# Residue replacements in an antibody Fv designed against a PilZ domain-containing protein

The target is a PilZ domain-containing protein from Acidobacteriota.

Target sequence: MRSGSQKKRFHRRYPTTGRFSGSQLPLHPSQPKSRAIEGKVRDISDGGFCVIAPHAPETSGLLQGRLLFPRMPAQIPTLVQVRWVEHAPSGPNYRIGLQYVI

Starting Fv, with the heavy chain (HC) and light chain (LC) each numbered sequentially: VH: QVQLVQSGAEVKKPGSSVKVSCKASGYTFTNAYISWVRQAPGQGLEYLGYIDPSVGRINYNDKFKGRVTITADKSTSTAYMELSSLRSEDTAVYYCARLVFSIEGEDDFVWGQGTMVTVSS VL: DVVMTQSPLSLPVTLGQPASISCRSSQSLLDFFEDYQLYWFQQRPGQSPRRLIYKASNRASGVPDRFSGSGSGTDFTLKISRVEAEDVGVYYCMQANQLPFTFGQGTKLEIK

Folding the sequences together gives this model.
Amino acid sequence: MRSGSQKKRFHRRYPTTGRFSGSQLPLHPSQPKSRAIEGKVRDISDGGFCVIAPHAPETSGLLQGRLLFPRMPAQIPTLVQVRWVEHAPSGPNYRIGLQYVI
Amino acid sequence: QVQLVQSGAEVKKPGSSVKVSCKASGYTFTNAYISWVRQAPGQGLEYLGYIDPSVGRINYNDKFKGRVTITADKSTSTAYMELSSLRSEDTAVYYCARLVFSIEGEDDFVWGQGTMVTVSS
Amino acid sequence: DVVMTQSPLSLPVTLGQPASISCRSSQSLLDFFEDYQLYWFQQRPGQSPRRLIYKASNRASGVPDRFSGSGSGTDFTLKISRVEAEDVGVYYCMQANQLPFTFGQGTKLEIK
């Protein structure tokens, strides 16, 4: 019987741990700028991704930002809609669901 | 400059409630957590809970379950902590603290001046 | 809850000599971001606590470079390379990796 830990080195999931940094777009022109949302990317699909972050966006609005992945030289510009925010399993962190806009 | 200014000292009878205010200035109120910590005379620090004003998330230390209520008023940049059913062992200095957690930057912890709450008959 | 244990609880030190304070946690403080959520605070007599060290080893802005933090996993240390008179007070470690946040008992530093 083989050890599960050695077989769990599946490929892409280990090297796809990336970072996201995004600015919150104000809902009204007079709103003060909110803190940028910075976090680690957890899950990526063709529709969006999840971020773990120590701070959450104030509203379910748009974030304009970029994705950085290890071993990739280019940042990927992205505009995303905040779809959901929930508490992370530990600490004061959040899980944030982001959907690509298009 | 970040500043947290707390309400003044209180003397309370057992069984009553106290509400301490914490007025924040020098930053956008919703960009940081406000936590509450107490210190009984000659004793260490004890966490009560926090509020994240950006989303309204609140955490309470279960040790105080049912007796602590934490709130925030975004329009006045003020956080509040209310402790009910006061006992003599609740005599302490109550602090608010602004907490910022960063991935790529400096975490920041700024404390208010403290509010002495004395519970005596 | 994560239990934080400091030693020593009382630390008399001669001016100009080094000081070392230990803090142990009942479980690892490594977070999802690969940082240790371990903090050190200083409380001078009659004052509010002030920040010293964040994420185990980083000095907060305005903290003298005679203060340093180190450690990993469950074992952490605060060092003062040369104690000065203004360093008198109580030092607390705190973990922010799990809720509720928890503090060590405090280490009272005094000049002999």

All structures and outcomes are computed rather than measured, with the effect of each replacement inferred from how a prediction model rates the interface.

## Heavy-chain contacts around target P92 and R35

Step 1, HC R57D in CDR-H2, is predicted to be very harmful. The arginine lies against target H87, P92 and Y94 and hydrogen-bonds to the backbone of target G91, P92 and N93. Aspartate is much shorter, and its negative charge is a poor match for backbone carbonyls. These are plausible causes, although the variant cannot be placed reliably enough to inspect its contacts. The starting design remains the parent sequence, the best so far and the basis for the next replacement.

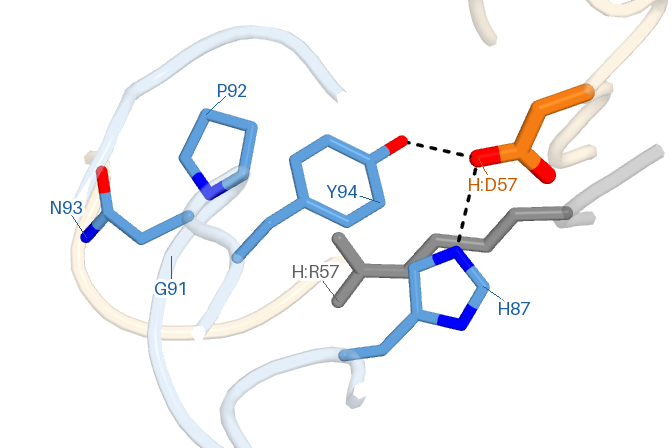
HC R57D is shown with the old side chain in gray, the new one in orange, and target H87, G91, P92, N93 and Y94 in blue. Dashes in these pictures mark polar contacts in a single prediction; the text follows the consensus of the predictions, so the two can differ.

In step 2, HC N31D in CDR-H1 leaves computed binding about level and is not adopted. Like asparagine, the aspartate rests against target R35 and hydrogen-bonds to its backbone. It adds contact with target S34 but gives up the bond from its own backbone to R35. Nearby, HC S54 gains a hydrogen bond to the backbone of target A56, while HC T30 loses its bond to target E58. These exchanges may roughly cancel.

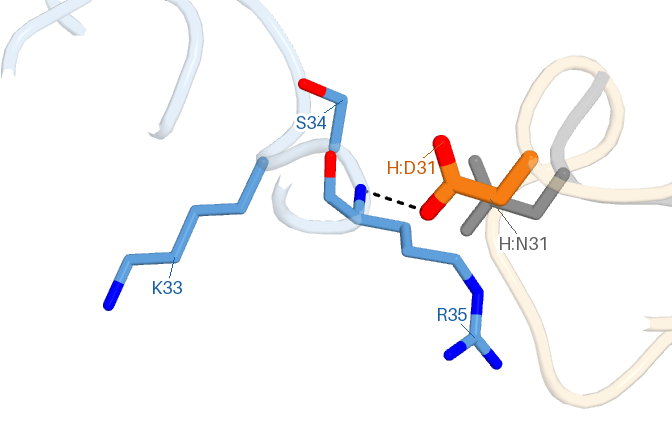
HC N31D is shown with target K33, S34 and R35.

Step 3 makes HC V100I in CDR-H3, which is predicted to be harmless but no help. Valine sits against target R35, whereas the slightly larger isoleucine only grazes target R35 and H55. The positive charge of HC R98 also no longer lies close to R35, so reduced repulsion may offset the looser fit. The parent sequence keeps valine.

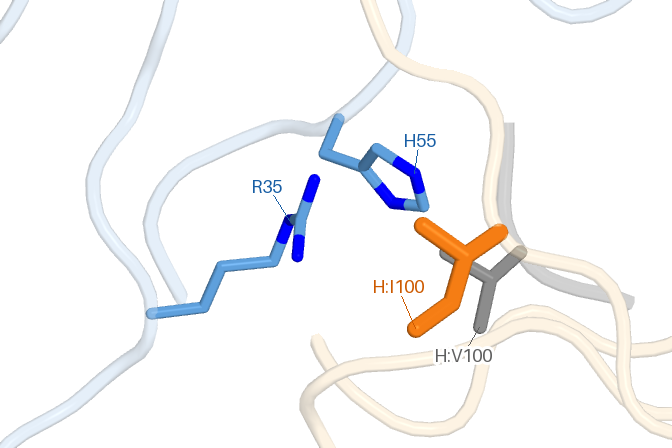
HC V100I appears beside target R35 and H55.

HC Y33R, in CDR-H1, performs about as well as the parent sequence in silico in step 4. The tyrosine hydrogen-bonds to the backbone of target P54 and P92 and sets its ring against target H55 and P92. Arginine, also a long hydrogen-bond donor, preserves those bonds but leans on target Y94 in a shifted pose.

The shift brings new hydrogen bonds from HC Y50, HC F101 and LC F32 to target H87, R35 and S90, respectively. It costs the contacts of HC T30, Y50 and V55 with target E58, P92 and Y94. The new arrangement appears to be an even trade, and tyrosine stays.

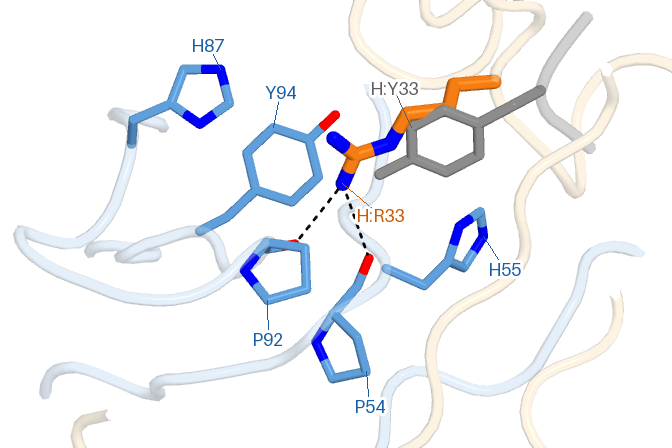
HC Y33R is drawn among target P54, H55, H87, P92 and Y94.

Step 5 tries HC Y33T at the same position, and computed binding goes down sharply. No dependable binding geometry emerges for this variant. Threonine retains a hydroxyl group, but it is probably too short to reach the target backbone at P54 and P92, as both tyrosine and arginine do. The replacement is discarded.

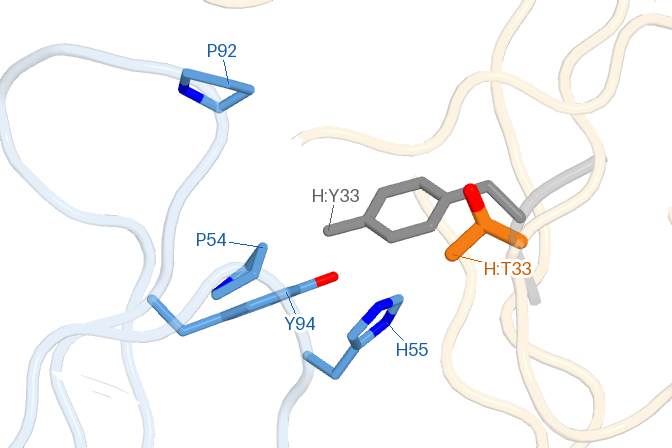
HC Y33T is shown with target P54, H55, P92 and Y94.

## CDR-L3, CDR-H3 and the center of the interface

Step 6, LC Q98H in CDR-L3, yields a predicted gain and enters the parent sequence. Glutamine makes only glancing contact with target S90 and G91, and histidine makes similarly light contact with G91 alone. The side chain becomes more rigid and aromatic, but no new interaction appears, so the contacts do not explain the improvement.

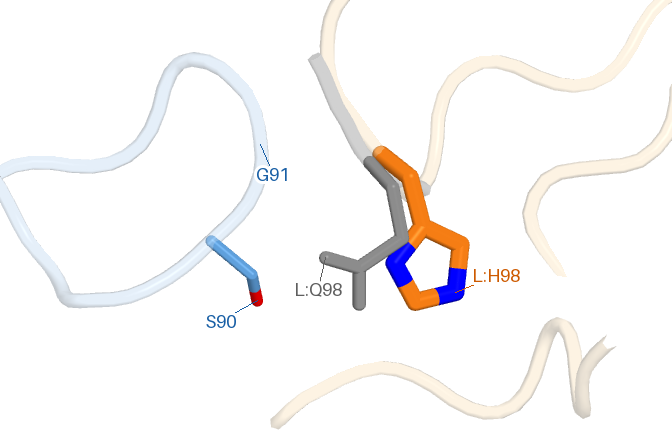
LC Q98H appears next to target S90 and G91.

In step 7, HC F101W in CDR-H3 underperforms in silico. Phenylalanine fits against target P54 and P92, whose proline rings are good partners for an aromatic face, and its backbone hydrogen-bonds to target H55. Tryptophan keeps these interactions and also presses on H55. Elsewhere, LC F32 gains contact with target K40, but HC I103 loses contact with target G39. The larger ring may disturb the seating of the loop, and phenylalanine is retained.

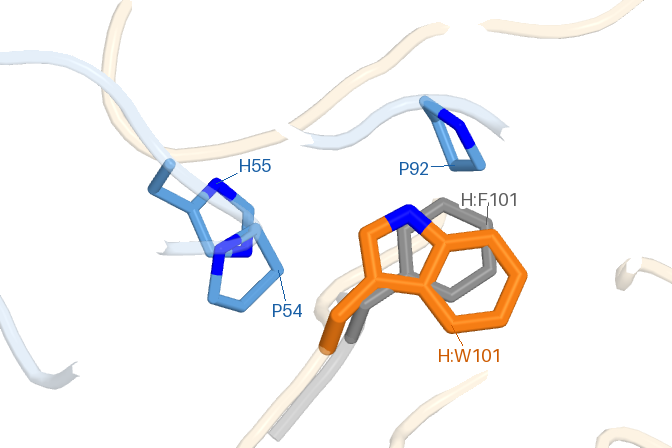
HC F101W is shown with target P54, H55 and P92.

Step 8, HC E104D in the same loop, brings neither a predicted gain nor a loss. Both acids form a salt bridge with target R19, which suggests that this pairing tolerates a side chain shorter by one methylene group. Glutamate remains in the parent sequence.

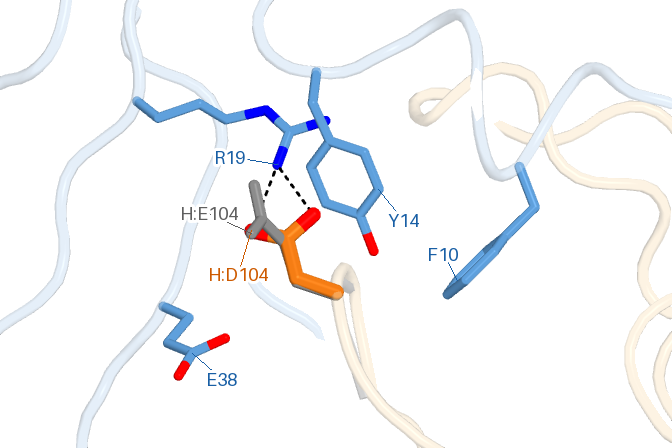
HC E104D is shown with target F10, Y14, R19 and E38, with the old binder superimposed on the new pose.

Step 9 introduces LC L99Y in CDR-L3, which is predicted to destabilize the complex severely. Leucine rests on target G91, and tyrosine keeps that contact while adding a hydrogen bond to the G91 backbone. However, HC R57 loses its bonds to the backbone of target G91 and P92, and HC Y50 comes away from P92. The bulkier side chain probably upsets how the two binder chains share this target loop, at a cost the new bond cannot repay. Leucine stays.

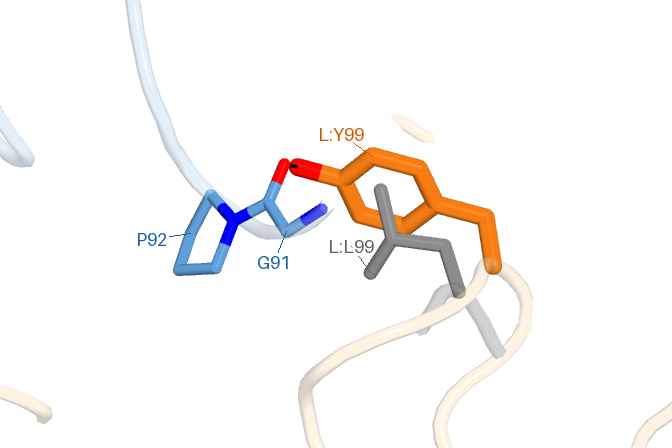
LC L99Y is drawn beside target G91 and P92.

Step 10 repeats HC Y33R, now in a parent sequence carrying LC Q98H, and the result is a predicted loss. Arginine keeps the hydrogen bond to the backbone of target P92 and adds a bond to target Y94, but it lacks tyrosine's interactions with target P54 and H55. HC T30, Y50 and V55 lose the same contacts as in step 4, while HC Y50 engages target H87 and HC S54 bonds to the backbone of target A56.

The bond to the target P54 backbone survives in step 4, so its absence here may account for the different outcome. The replacement is not carried forward.

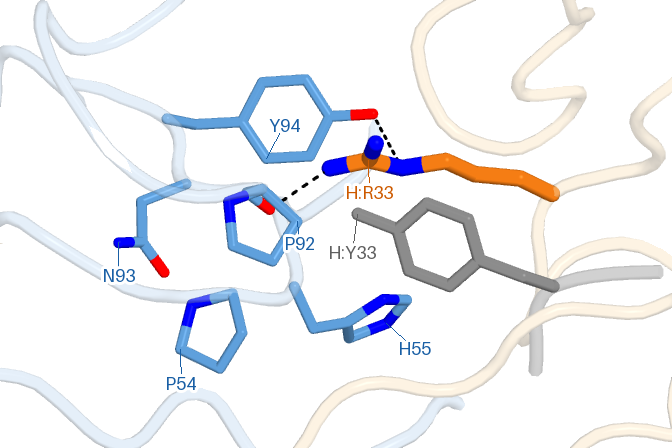
HC Y33R is shown with target P54, H55, P92, N93 and Y94.

With HC L99V in CDR-H3, step 11 leaves computed binding essentially unchanged. Leucine and valine each only brush target H55, so the smaller hydrophobic side chain has little contact to lose. The parent sequence keeps leucine.

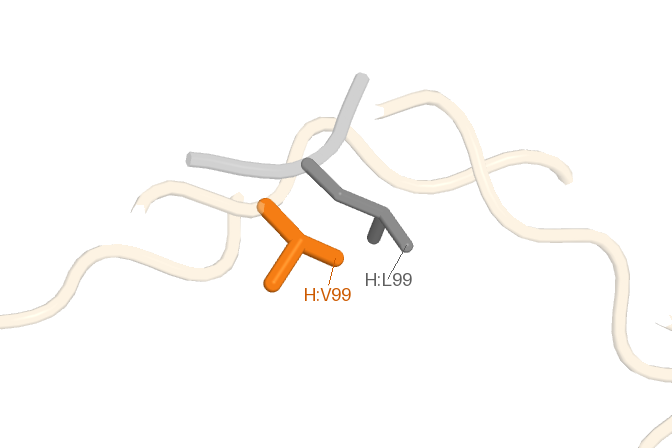
HC L99V is shown with no target residue near enough to be drawn.

## The surface facing target R35 and A56 to E58

Step 12, HC S54R in CDR-H2, is predicted to stabilize the complex. Serine scarcely reaches target A56 and E58. Arginine spans the gap, hydrogen-bonding to the A56 backbone and lying along target P57 and E58. HC V55 also gains contact with A56, although HC T30 loses its hydrogen bond to E58. The added reach is the likely benefit, and a positive charge may suit the neighborhood of E58 even though no salt bridge is seen. HC S54R joins LC Q98H in the parent sequence.

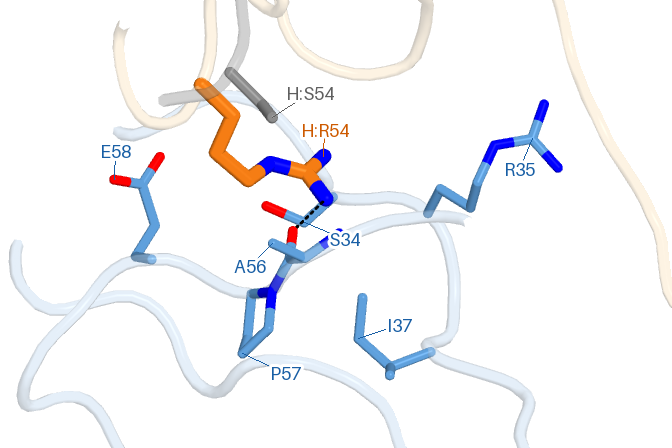
HC S54R is drawn with target S34, R35, I37, A56, P57 and E58.

In step 13, HC S102T in CDR-H3 is predicted to be neutral. Serine has only marginal contact with target R35 in this parent sequence, and threonine has no consistent target partner. The hydrogen bond from HC T28 to the backbone of target K33 also disappears, apparently at little cost. Serine is kept.

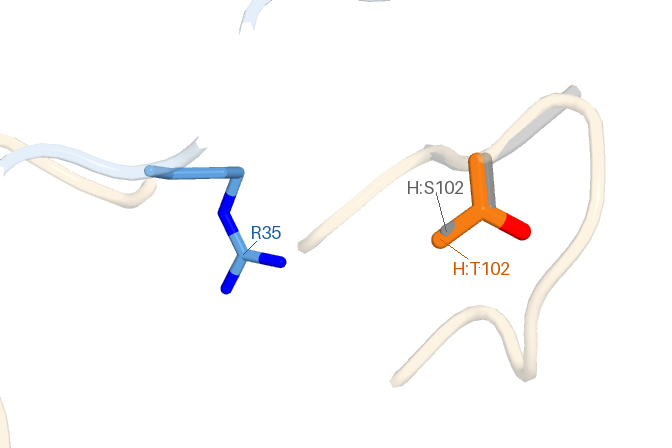
HC S102T appears with target R35.

Step 14 returns to HC N31D, which now outperforms the parent sequence in silico and is carried forward. Both residues lie against target S34 and R35 and hydrogen-bond to the R35 backbone. With aspartate, the bond from the binder backbone to R35 is lost, as is the contact between HC V55 and target A56, so the contacts alone do not explain the gain.

A negative charge may complement the basic target residues K33 and R35. That attraction is also available in step 2, however, so any benefit seems to depend on HC S54R, LC Q98H or both.

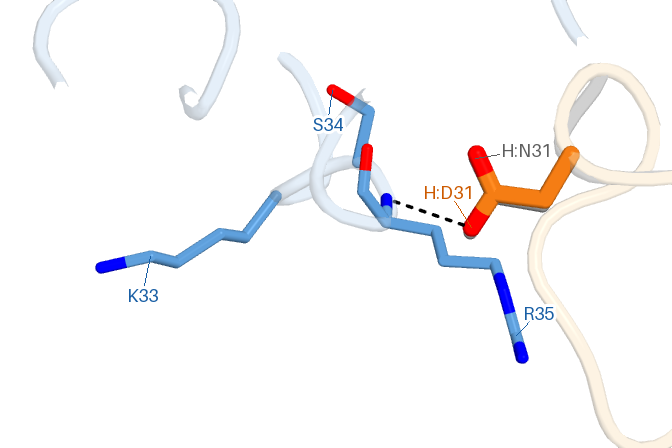
HC N31D is shown with target K33, S34 and R35, with the old binder superimposed on the new pose.

## CDR-H2 near target Y94 and the adjoining CDR-H1

Step 15 makes HC D52P in CDR-H2, a large predicted loss. Aspartate hydrogen-bonds to target Y94. Proline has no polar side-chain group to do the same, and its ring restricts the backbone, which could distort the loop bearing HC R54, V55 and R57. The prediction gives no trustworthy placement for the variant, so these explanations cannot be separated. Aspartate stays.

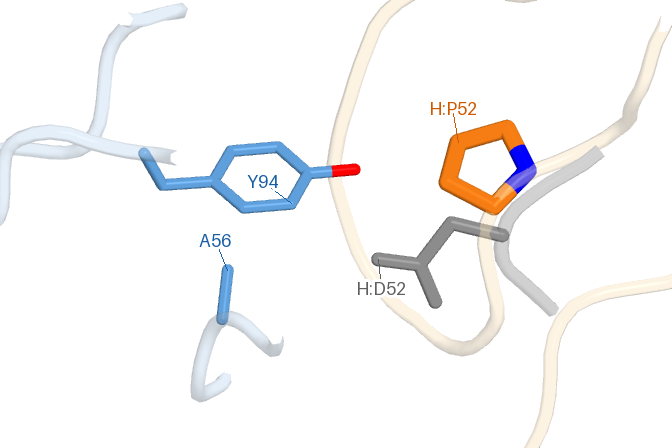
HC D52P is drawn beside target A56 and Y94.

Computed binding holds steady in step 16 with HC I34M in CDR-H1. Although the position adjoins HC Y33, neither isoleucine nor methionine makes lasting contact with the target. Exchanging one hydrophobic residue for another presumably leaves the loop intact, and the parent sequence is unchanged.

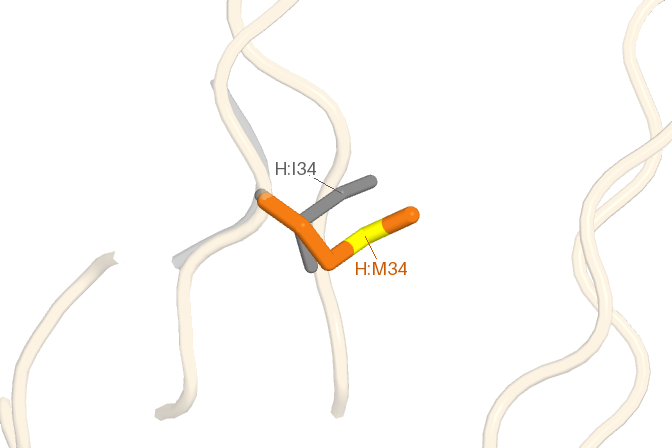
HC I34M is shown without target residues, as none lies close enough.

Step 17, HC R57Y, is predicted to be harmless, though it offers no advantage and is not adopted. Of arginine's hydrogen bonds and close contacts with target H87 and G91 to Y94, tyrosine retains only the contact with H87. Its neighbors may compensate, since HC Y33 gains contact with target Y94 and HC Y50 hydrogen-bonds to H87. Together with step 1, this suggests that the position needs neither a positive charge nor arginine's particular bonds, but is poorly served by a short, acidic side chain.

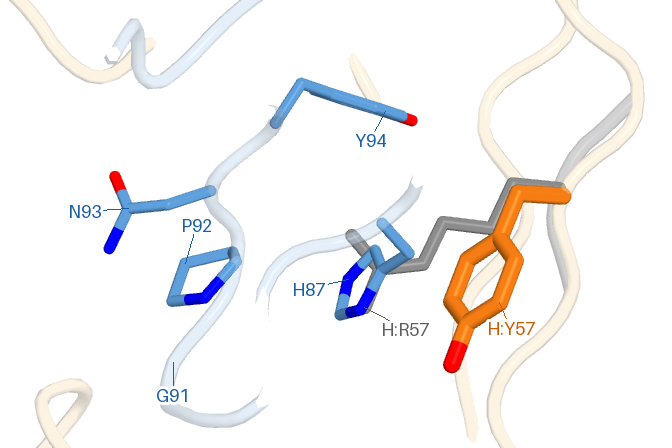
HC R57Y is shown with target H87, G91, P92, N93 and Y94.

## The whole interface

The best design is the one reached in step 14, HC N31D + HC S54R + LC Q98H. It far outperforms the starting design in silico, and its interface is predicted with confidence.

Final sequence: VH: QVQLVQSGAEVKKPGSSVKVSCKASGYTFTDAYISWVRQAPGQGLEYLGYIDPRVGRINYNDKFKGRVTITADKSTSTAYMELSSLRSEDTAVYYCARLVFSIEGEDDFVWGQGTMVTVSS VL: DVVMTQSPLSLPVTLGQPASISCRSSQSLLDFFEDYQLYWFQQRPGQSPRRLIYKASNRASGVPDRFSGSGSGTDFTLKISRVEAEDVGVYYCMQANHLPFTFGQGTKLEIK

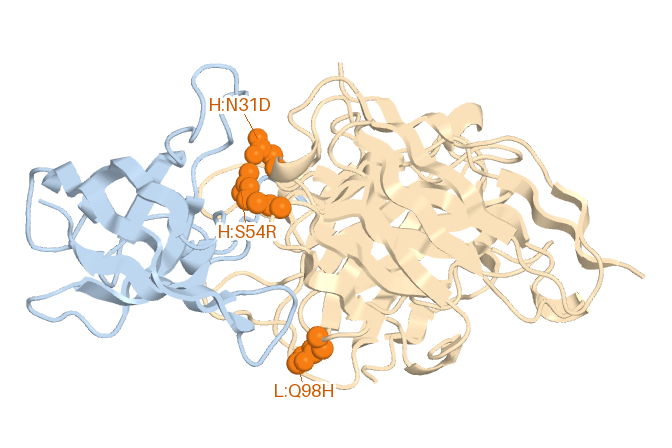
The whole final complex is shown with the target in pale blue, the binder in pale orange, and the side chains that differ from the start as orange spheres.

The predictions favor a binder that surrounds target P54 and P92 with aromatic rings and donates hydrogen bonds to the nearby backbone. HC Y33, Y50 and F101 and LC F101 supply the rings. Tyrosine is the most dependable residue tried at HC 33, and phenylalanine is preferred to tryptophan at HC 101. Near target Y94, the favored residues are a hydrogen-bonding aspartate at HC 52 and a large side chain, arginine or tyrosine, at HC 57. Leucine suits LC 99, against target G91.

The predicted gains come from around this center: a long, basic residue at HC 54 that reaches target A56 to E58, histidine at LC 98 for reasons the contacts leave open, and, with those in place, aspartate at HC 31 beside target R35. Hydrophobic HC I103, LC F32 and LC F33 extend the modelled interface over the target strands bearing E38 to R42 and I52, although no replacement tests them.

Conservative replacements at HC 34, 99, 100, 102 and 104 make little computed difference. The predictions weigh most heavily against a short side chain at HC 33, aspartate at HC 57, proline at HC 52 and the bulk of tyrosine at LC 99. They also favor judging each replacement in its current parent sequence, because one that is neutral in one background can be helpful or harmful in another.